# Substitutions in a minibinder against a DUF4625 domain-containing protein

The target is a DUF4625 domain-containing protein from a Bacteroidota bacterium.

Target sequence: MHKLTLYIAGSVQLLLLLFTSSCQSDDMNFVYPVEPEILSVEVSPLQVQEFSDSLLFTISYRDGDGDIGWPEGDSLPLYIKDIRLPDADRFFISPQAPLGSQISIEGQLNVHLPNTFRLGTGSQEITRFEVWLTDRAGHQSNVVLTEEVVIYE

Starting binder: MYIRRRKGTNVVEFFNSDGDLVLTVDISDPASVEEFLREARRNPELLYRAILWLQMVVEFGPGEEDEEFLEHARELARRLMEEFKEERRRAAQQ

Predicted structure:
């Protein structure tokens, strides 16, 4: 039947077009740039009793291809740097979109520090935190500086 | 610096920003813990980050940490916090 022959010819042509479209797909309808962006970071509370109060970081972000987070806990792509210290603390982020998807996402990350404390002997200390993250492609986000946190005895 | 548990052990590893291993402590070994406490007394950053890391593992750990490790981690965190509070109290009286 010539109907079957037409389908075979059409299937080959569609396969080539599909393959070519895949190789040449440009925009992929990303709403945001593929590089991750931190929109804001809120830290609360802004006055903490040392050793007692925990800090909550609420991190708003967007990413054009949704490659935020890893399924394994040893990648640690989120950085929170207390400006009193030379290095950042690093945190796990679970995948924020299904693995293998390439979709634009916007969301929030919530990260707890169980407490903080004064490094010196004054009755209080002031710090701020620098926050950034990396995606699975190795892109680093912008760095966002939090408001001041007062740490009291 | 960053900190991790050596997989399958009670050893905690400390790395500098270049990724070099610079300190270890076997939190189940009293002699190792005492040596670590001496280092932490001399280094407020080490003390701060060790306390924070141990508490995060106990409260927010990624999963199925064995109970033996967690008990040692709780006790070490408690000791570090007590030592830090006492040292600061003494320093404030000078």

All structures and binding outcomes here are computed, and none has been measured experimentally.

## 1. F60E+R88K

The F60E+R88K substitutions are predicted to leave affinity about the same. In helix 2, F60 packs against target H112 and P114, whereas glutamate makes no stable contact. In helix 3, K88 keeps the salt bridge to target E50 but loses arginine's hydrogen bond to the target R118 backbone. These lost contacts appear dispensable, and the starting binder remains the working design.

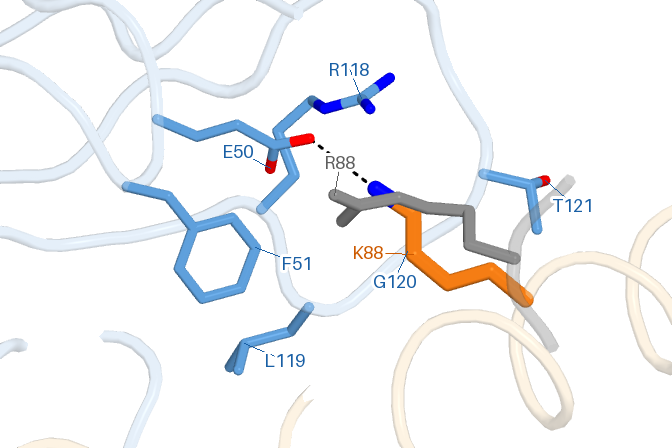
R88K near target E50, F51 and R118, with the old side chain gray, the new one orange and target residues blue. These views use one predicted model apiece and draw its polar contacts as dashes; the text goes by what most predictions agree on, which may be fewer bonds.

## 2. L52A+F60N

With L52A+F60N installed, the binder is predicted to be weaker. The original helix 2 residues cover target H112, L113 and P114, but the variant cannot be placed reliably on the target. Since step 1 tolerates losing F60, shortening L52 is the likelier cause, though it is not isolated. The pair is dropped.

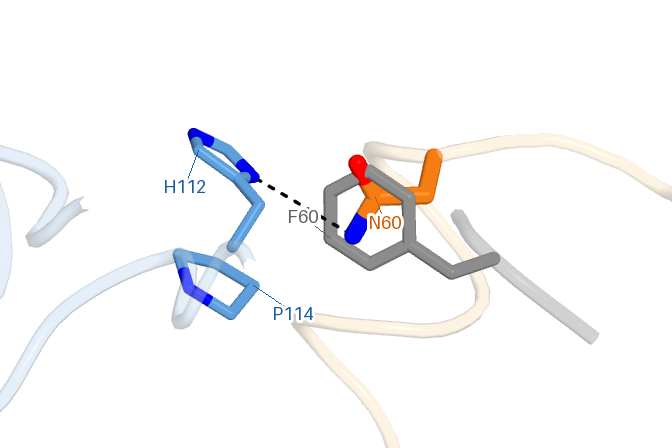
F60N with target H112 and P114.

## 3. F84V

Next is F84V, which barely changes modelled binding. Valine in helix 3 gives up contact with target R118 but still meets target F51 and F117, so a small hydrophobic group seems sufficient. The working design keeps F84.

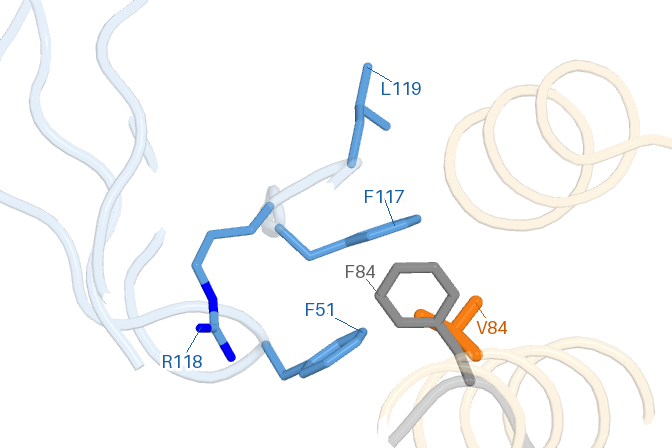
F84V with target F51, F117, R118 and L119.

## 4. E45V

For E45V, predicted binding is up. Both side chains at this helix 2 position touch target P86, but glutamate also puts a negative charge near target D87. Valine probably helps by removing that repulsion, and binder R49 gains a salt bridge to the same aspartate. E45V enters the working design.

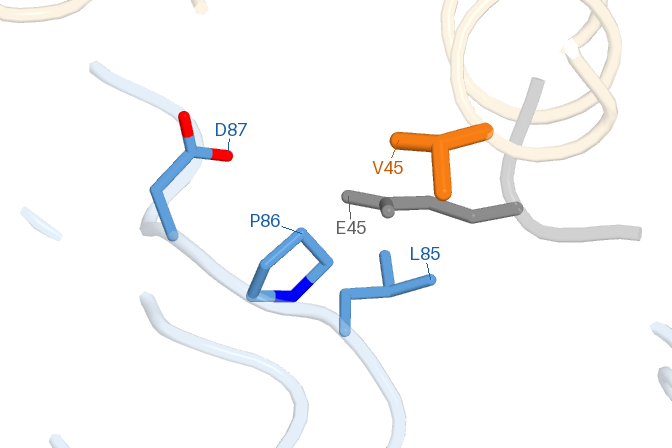
E45V with target L85, P86 and D87.

## 5. R49S

The R49S substitution lowers predicted affinity. From helix 2, arginine packs against target L85, hydrogen-bonds to the target D87 backbone and forms salt bridges with target D87 and D89. Serine holds none of these, and the binder shifts position. This acidic patch appears to need a long, positive side chain, and R49 stays.

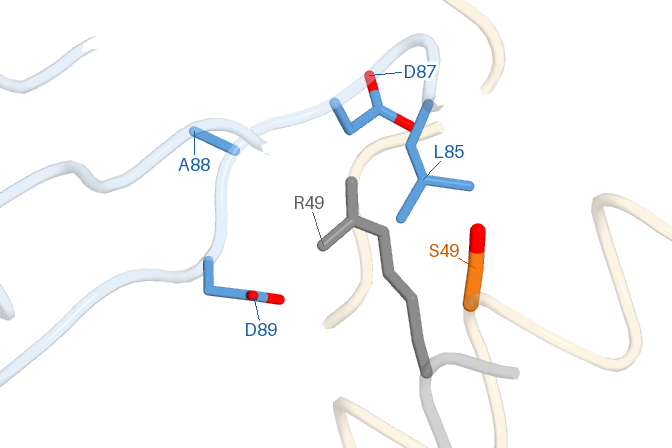
R49S with target L85, D87, A88 and D89.

## 6. R4E

With R4E in place, the binder is expected to be inferior. R4, in strand 1, only grazes target D74, and glutamate has no persistent partner. Direct contacts explain little, although reversing the charge near an aspartate may be unfavorable. The substitution is discarded.

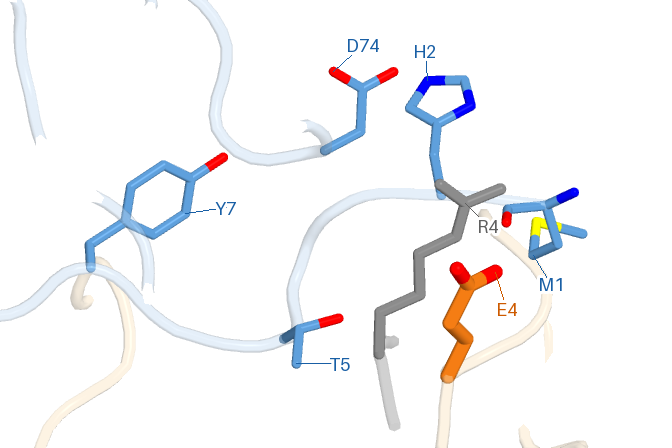
R4E with target D74 and nearby M1, H2, T5 and Y7.

## 7. A92L

Turning to A92L, computed binding is essentially unchanged. Either residue at this helix 3 position touches target T121, while binder R88 loses its packing against target G120 and T121. The extra bulk finds no new partner and is not adopted.

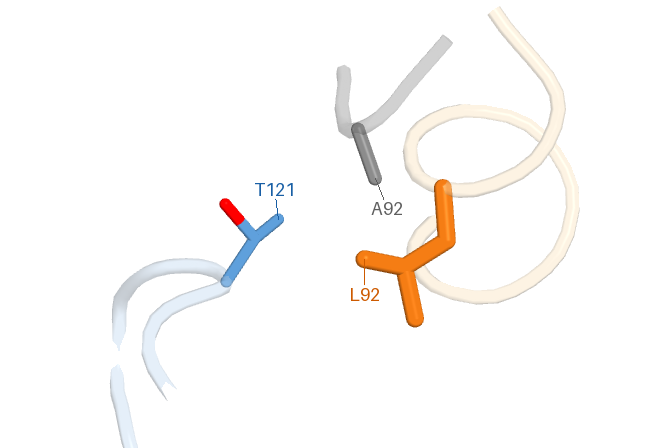
A92L with target T121.

## 8. R49K+P62E

The prediction for R49K+P62E is stronger binding. Lysine preserves the salt bridges to target D87 and D89 and adds a hydrogen bond to the target A88 backbone. Loop position 62 has no lasting target contact as either proline or glutamate. Lysine's fit is a plausible explanation, but the two effects are not separated. Both substitutions are carried forward.

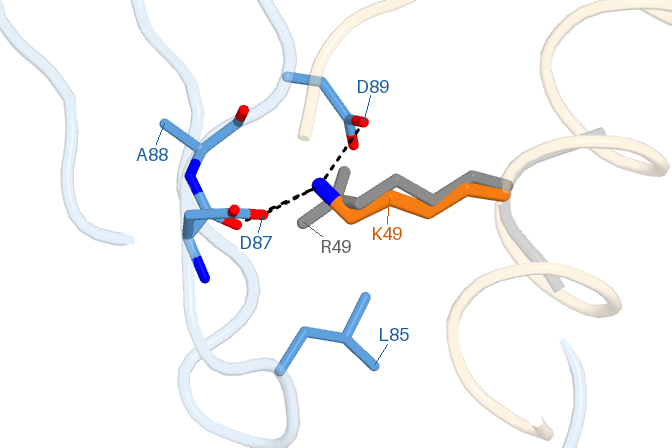
R49K with target L85, D87, A88 and D89.

## 9. L52M

The L52M substitution raises predicted affinity. In the working design, this helix 2 leucine touches only target P114, whereas methionine lies along the whole target stretch from L113 to F117. Its longer, flexible, nonpolar side chain probably follows this surface more closely. M52 joins the working design.

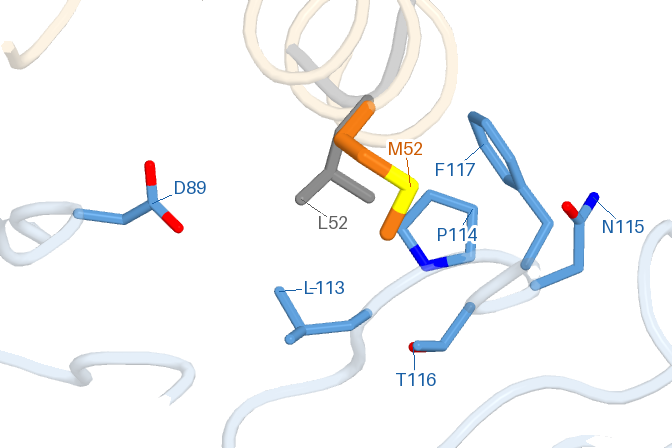
L52M with target D89 and L113 through F117.

## 10. Y2H

With Y2H installed, the modelled binder is far weaker. Tyrosine in strand 1 packs against target L76 and R90, but histidine reaches only L76. Binder K49 also loses its hydrogen bond to target A88. The larger ring may be needed to lie against the arginine and steady this edge of the interface, and Y2 is retained.

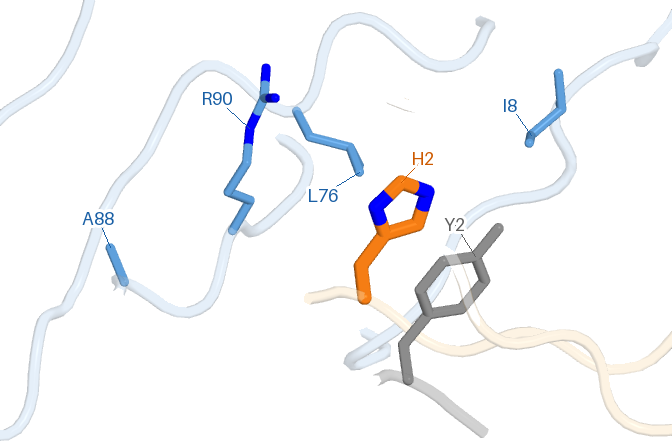
Y2H with target I8, L76, A88 and R90.

## 11. K49R+F84V

Next comes K49R+F84V, which sharply reduces predicted binding. Arginine keeps both salt bridges but loses contact with target L85 and the target A88 backbone. V84 gives up target L119, and binder M52 loses target T116 and F117. F84V alone is neutral in step 3, which casts suspicion on arginine, although the background now differs. Neither substitution is kept.

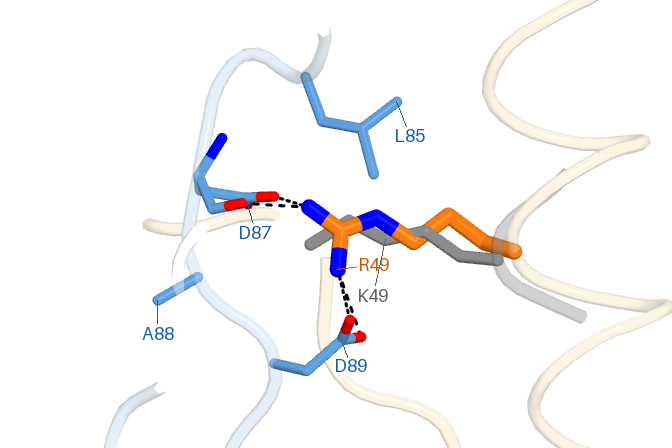
K49R with target L85, D87, A88 and D89.

## 12. I51Y

For I51Y, predicted binding is steeply down. The helix 2 isoleucine touches target F117, and tyrosine extends to target F51 and N115 as well. However, binder M52 loses target F117, binder Y2 loses target R90, and binder K49 loses target A88. The bulky ring seems to gain its contacts at the expense of more useful ones, so I51 stays.

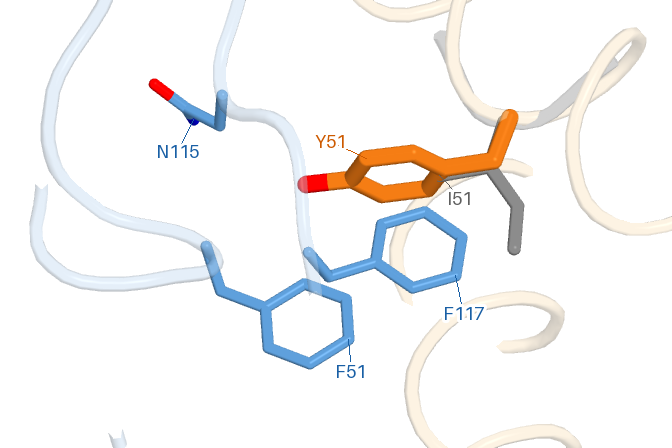
Binder I51Y with target F51, N115 and F117.

## 13. M52H

The M52H substitution severely weakens predicted affinity. Of the target stretch from L113 to F117 that methionine covers, histidine touches only L113. A rigid, polar ring probably suits this largely hydrophobic surface poorly. The working design keeps M52.

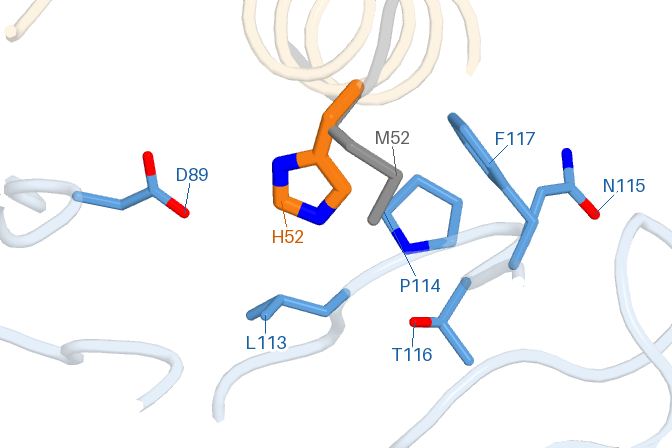
M52H with target D89 and L113 through F117.

## 14. Y2R+K7R

With Y2R+K7R installed, the binder is predicted to be poorer. R2 keeps target L76 and hydrogen-bonds to the target D74 backbone but, like histidine in step 10, loses target R90. Loop position 7 makes no consistent contact before or after. Loss of the tyrosine ring is the likelier cause, though not an isolated one, and the pair is rejected.

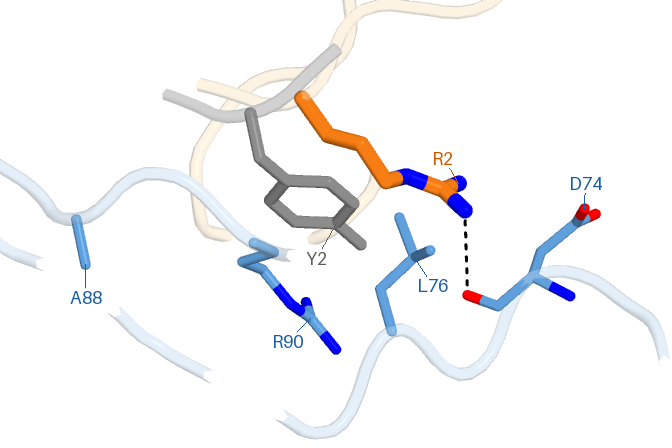
Y2R with target D74, L76, A88 and R90.

## 15. F84V+A92V

Turning to F84V+A92V, computed binding improves. In helix 3, V84 keeps target F51 but gives up target F117 and L119, while V92 leaves target T121. The binder shifts, and the backbone of its M1 gains hydrogen bonds to target A88, D89 and R90. These strand 1 bonds may outweigh the lost packing. Neither substitution can be credited alone, and both enter the working design.

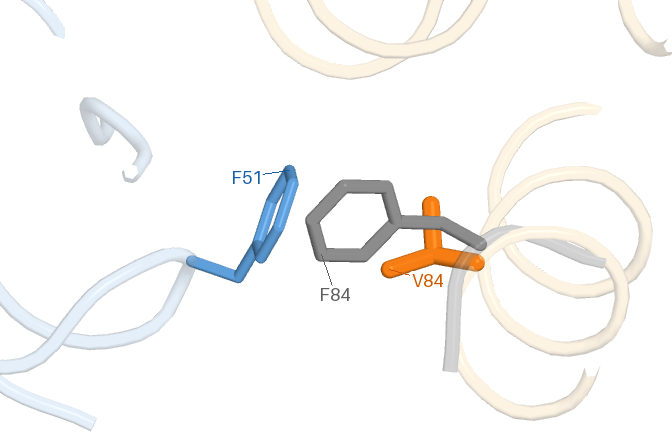
F84V with target F51, with the old binder superposed on the new pose.

## 16. M56F+E62W

The prediction for M56F+E62W is about equal binding. In helix 2, F56 keeps methionine's contacts with target F91 and P114 but loses target L113. Loop position 62 still has no stable target partner. The added aromatic bulk brings no evident benefit, and the pair is not adopted.

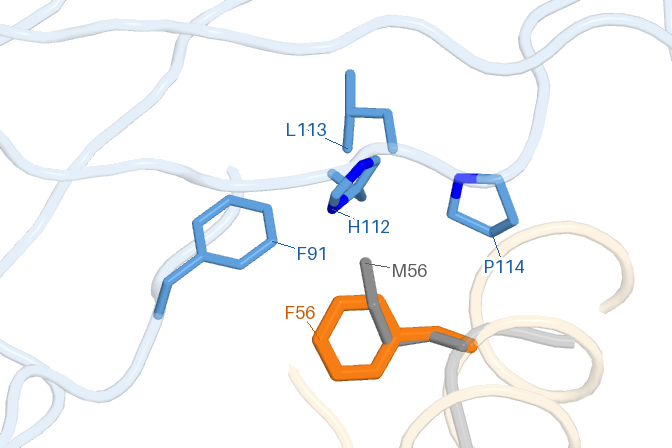
M56F with target F91, H112, L113 and P114.

## The final design and what the target favors

The best design comes from step 15 and carries E45V+R49K+L52M+P62E+F84V+A92V. It has a confidently modelled interface and is predicted to bind far better than the starting binder.

Final binder: MYIRRRKGTNVVEFFNSDGDLVLTVDISDPASVEEFLREARRNPVLLYKAIMWLQMVVEFGEGEEDEEFLEHARELARRLMEEVKEERRRAVQQ

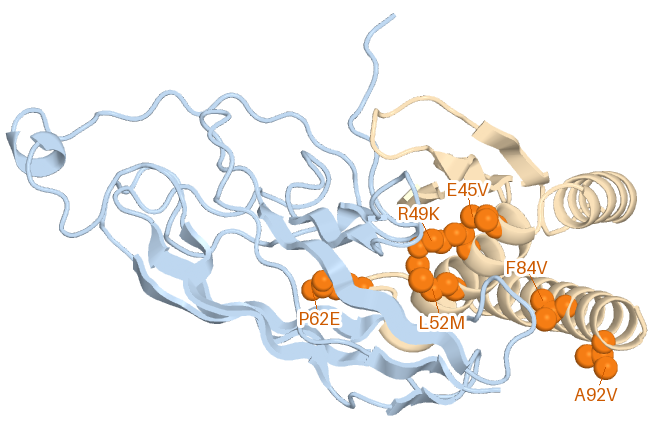
The final complex, with the target pale blue, the binder pale orange and side chains that differ from the start as orange spheres.

The predictions favor a mostly hydrophobic helix 2 face against target F91 and L113 through F117. Flexible methionine does best at binder position 52, supported by Y48 and M56. Compact hydrophobic residues at binder positions 51 and 84 suffice against target F51.

Near the acidic target D87 and D89, the predictions favor a neutral residue at binder position 45 and a long, positive one at 49, with lysine apparently preferable to arginine. In strand 1, they favor tyrosine at position 2 against target L76 and R90, alongside backbone hydrogen bonds from binder M1.

The changes to avoid are a negative charge at binder position 4 or 45, serine at 49, histidine at 2 or 52, and a bulky ring at 51. More contacts at one position do not ensure better predicted binding when its neighbors lose theirs.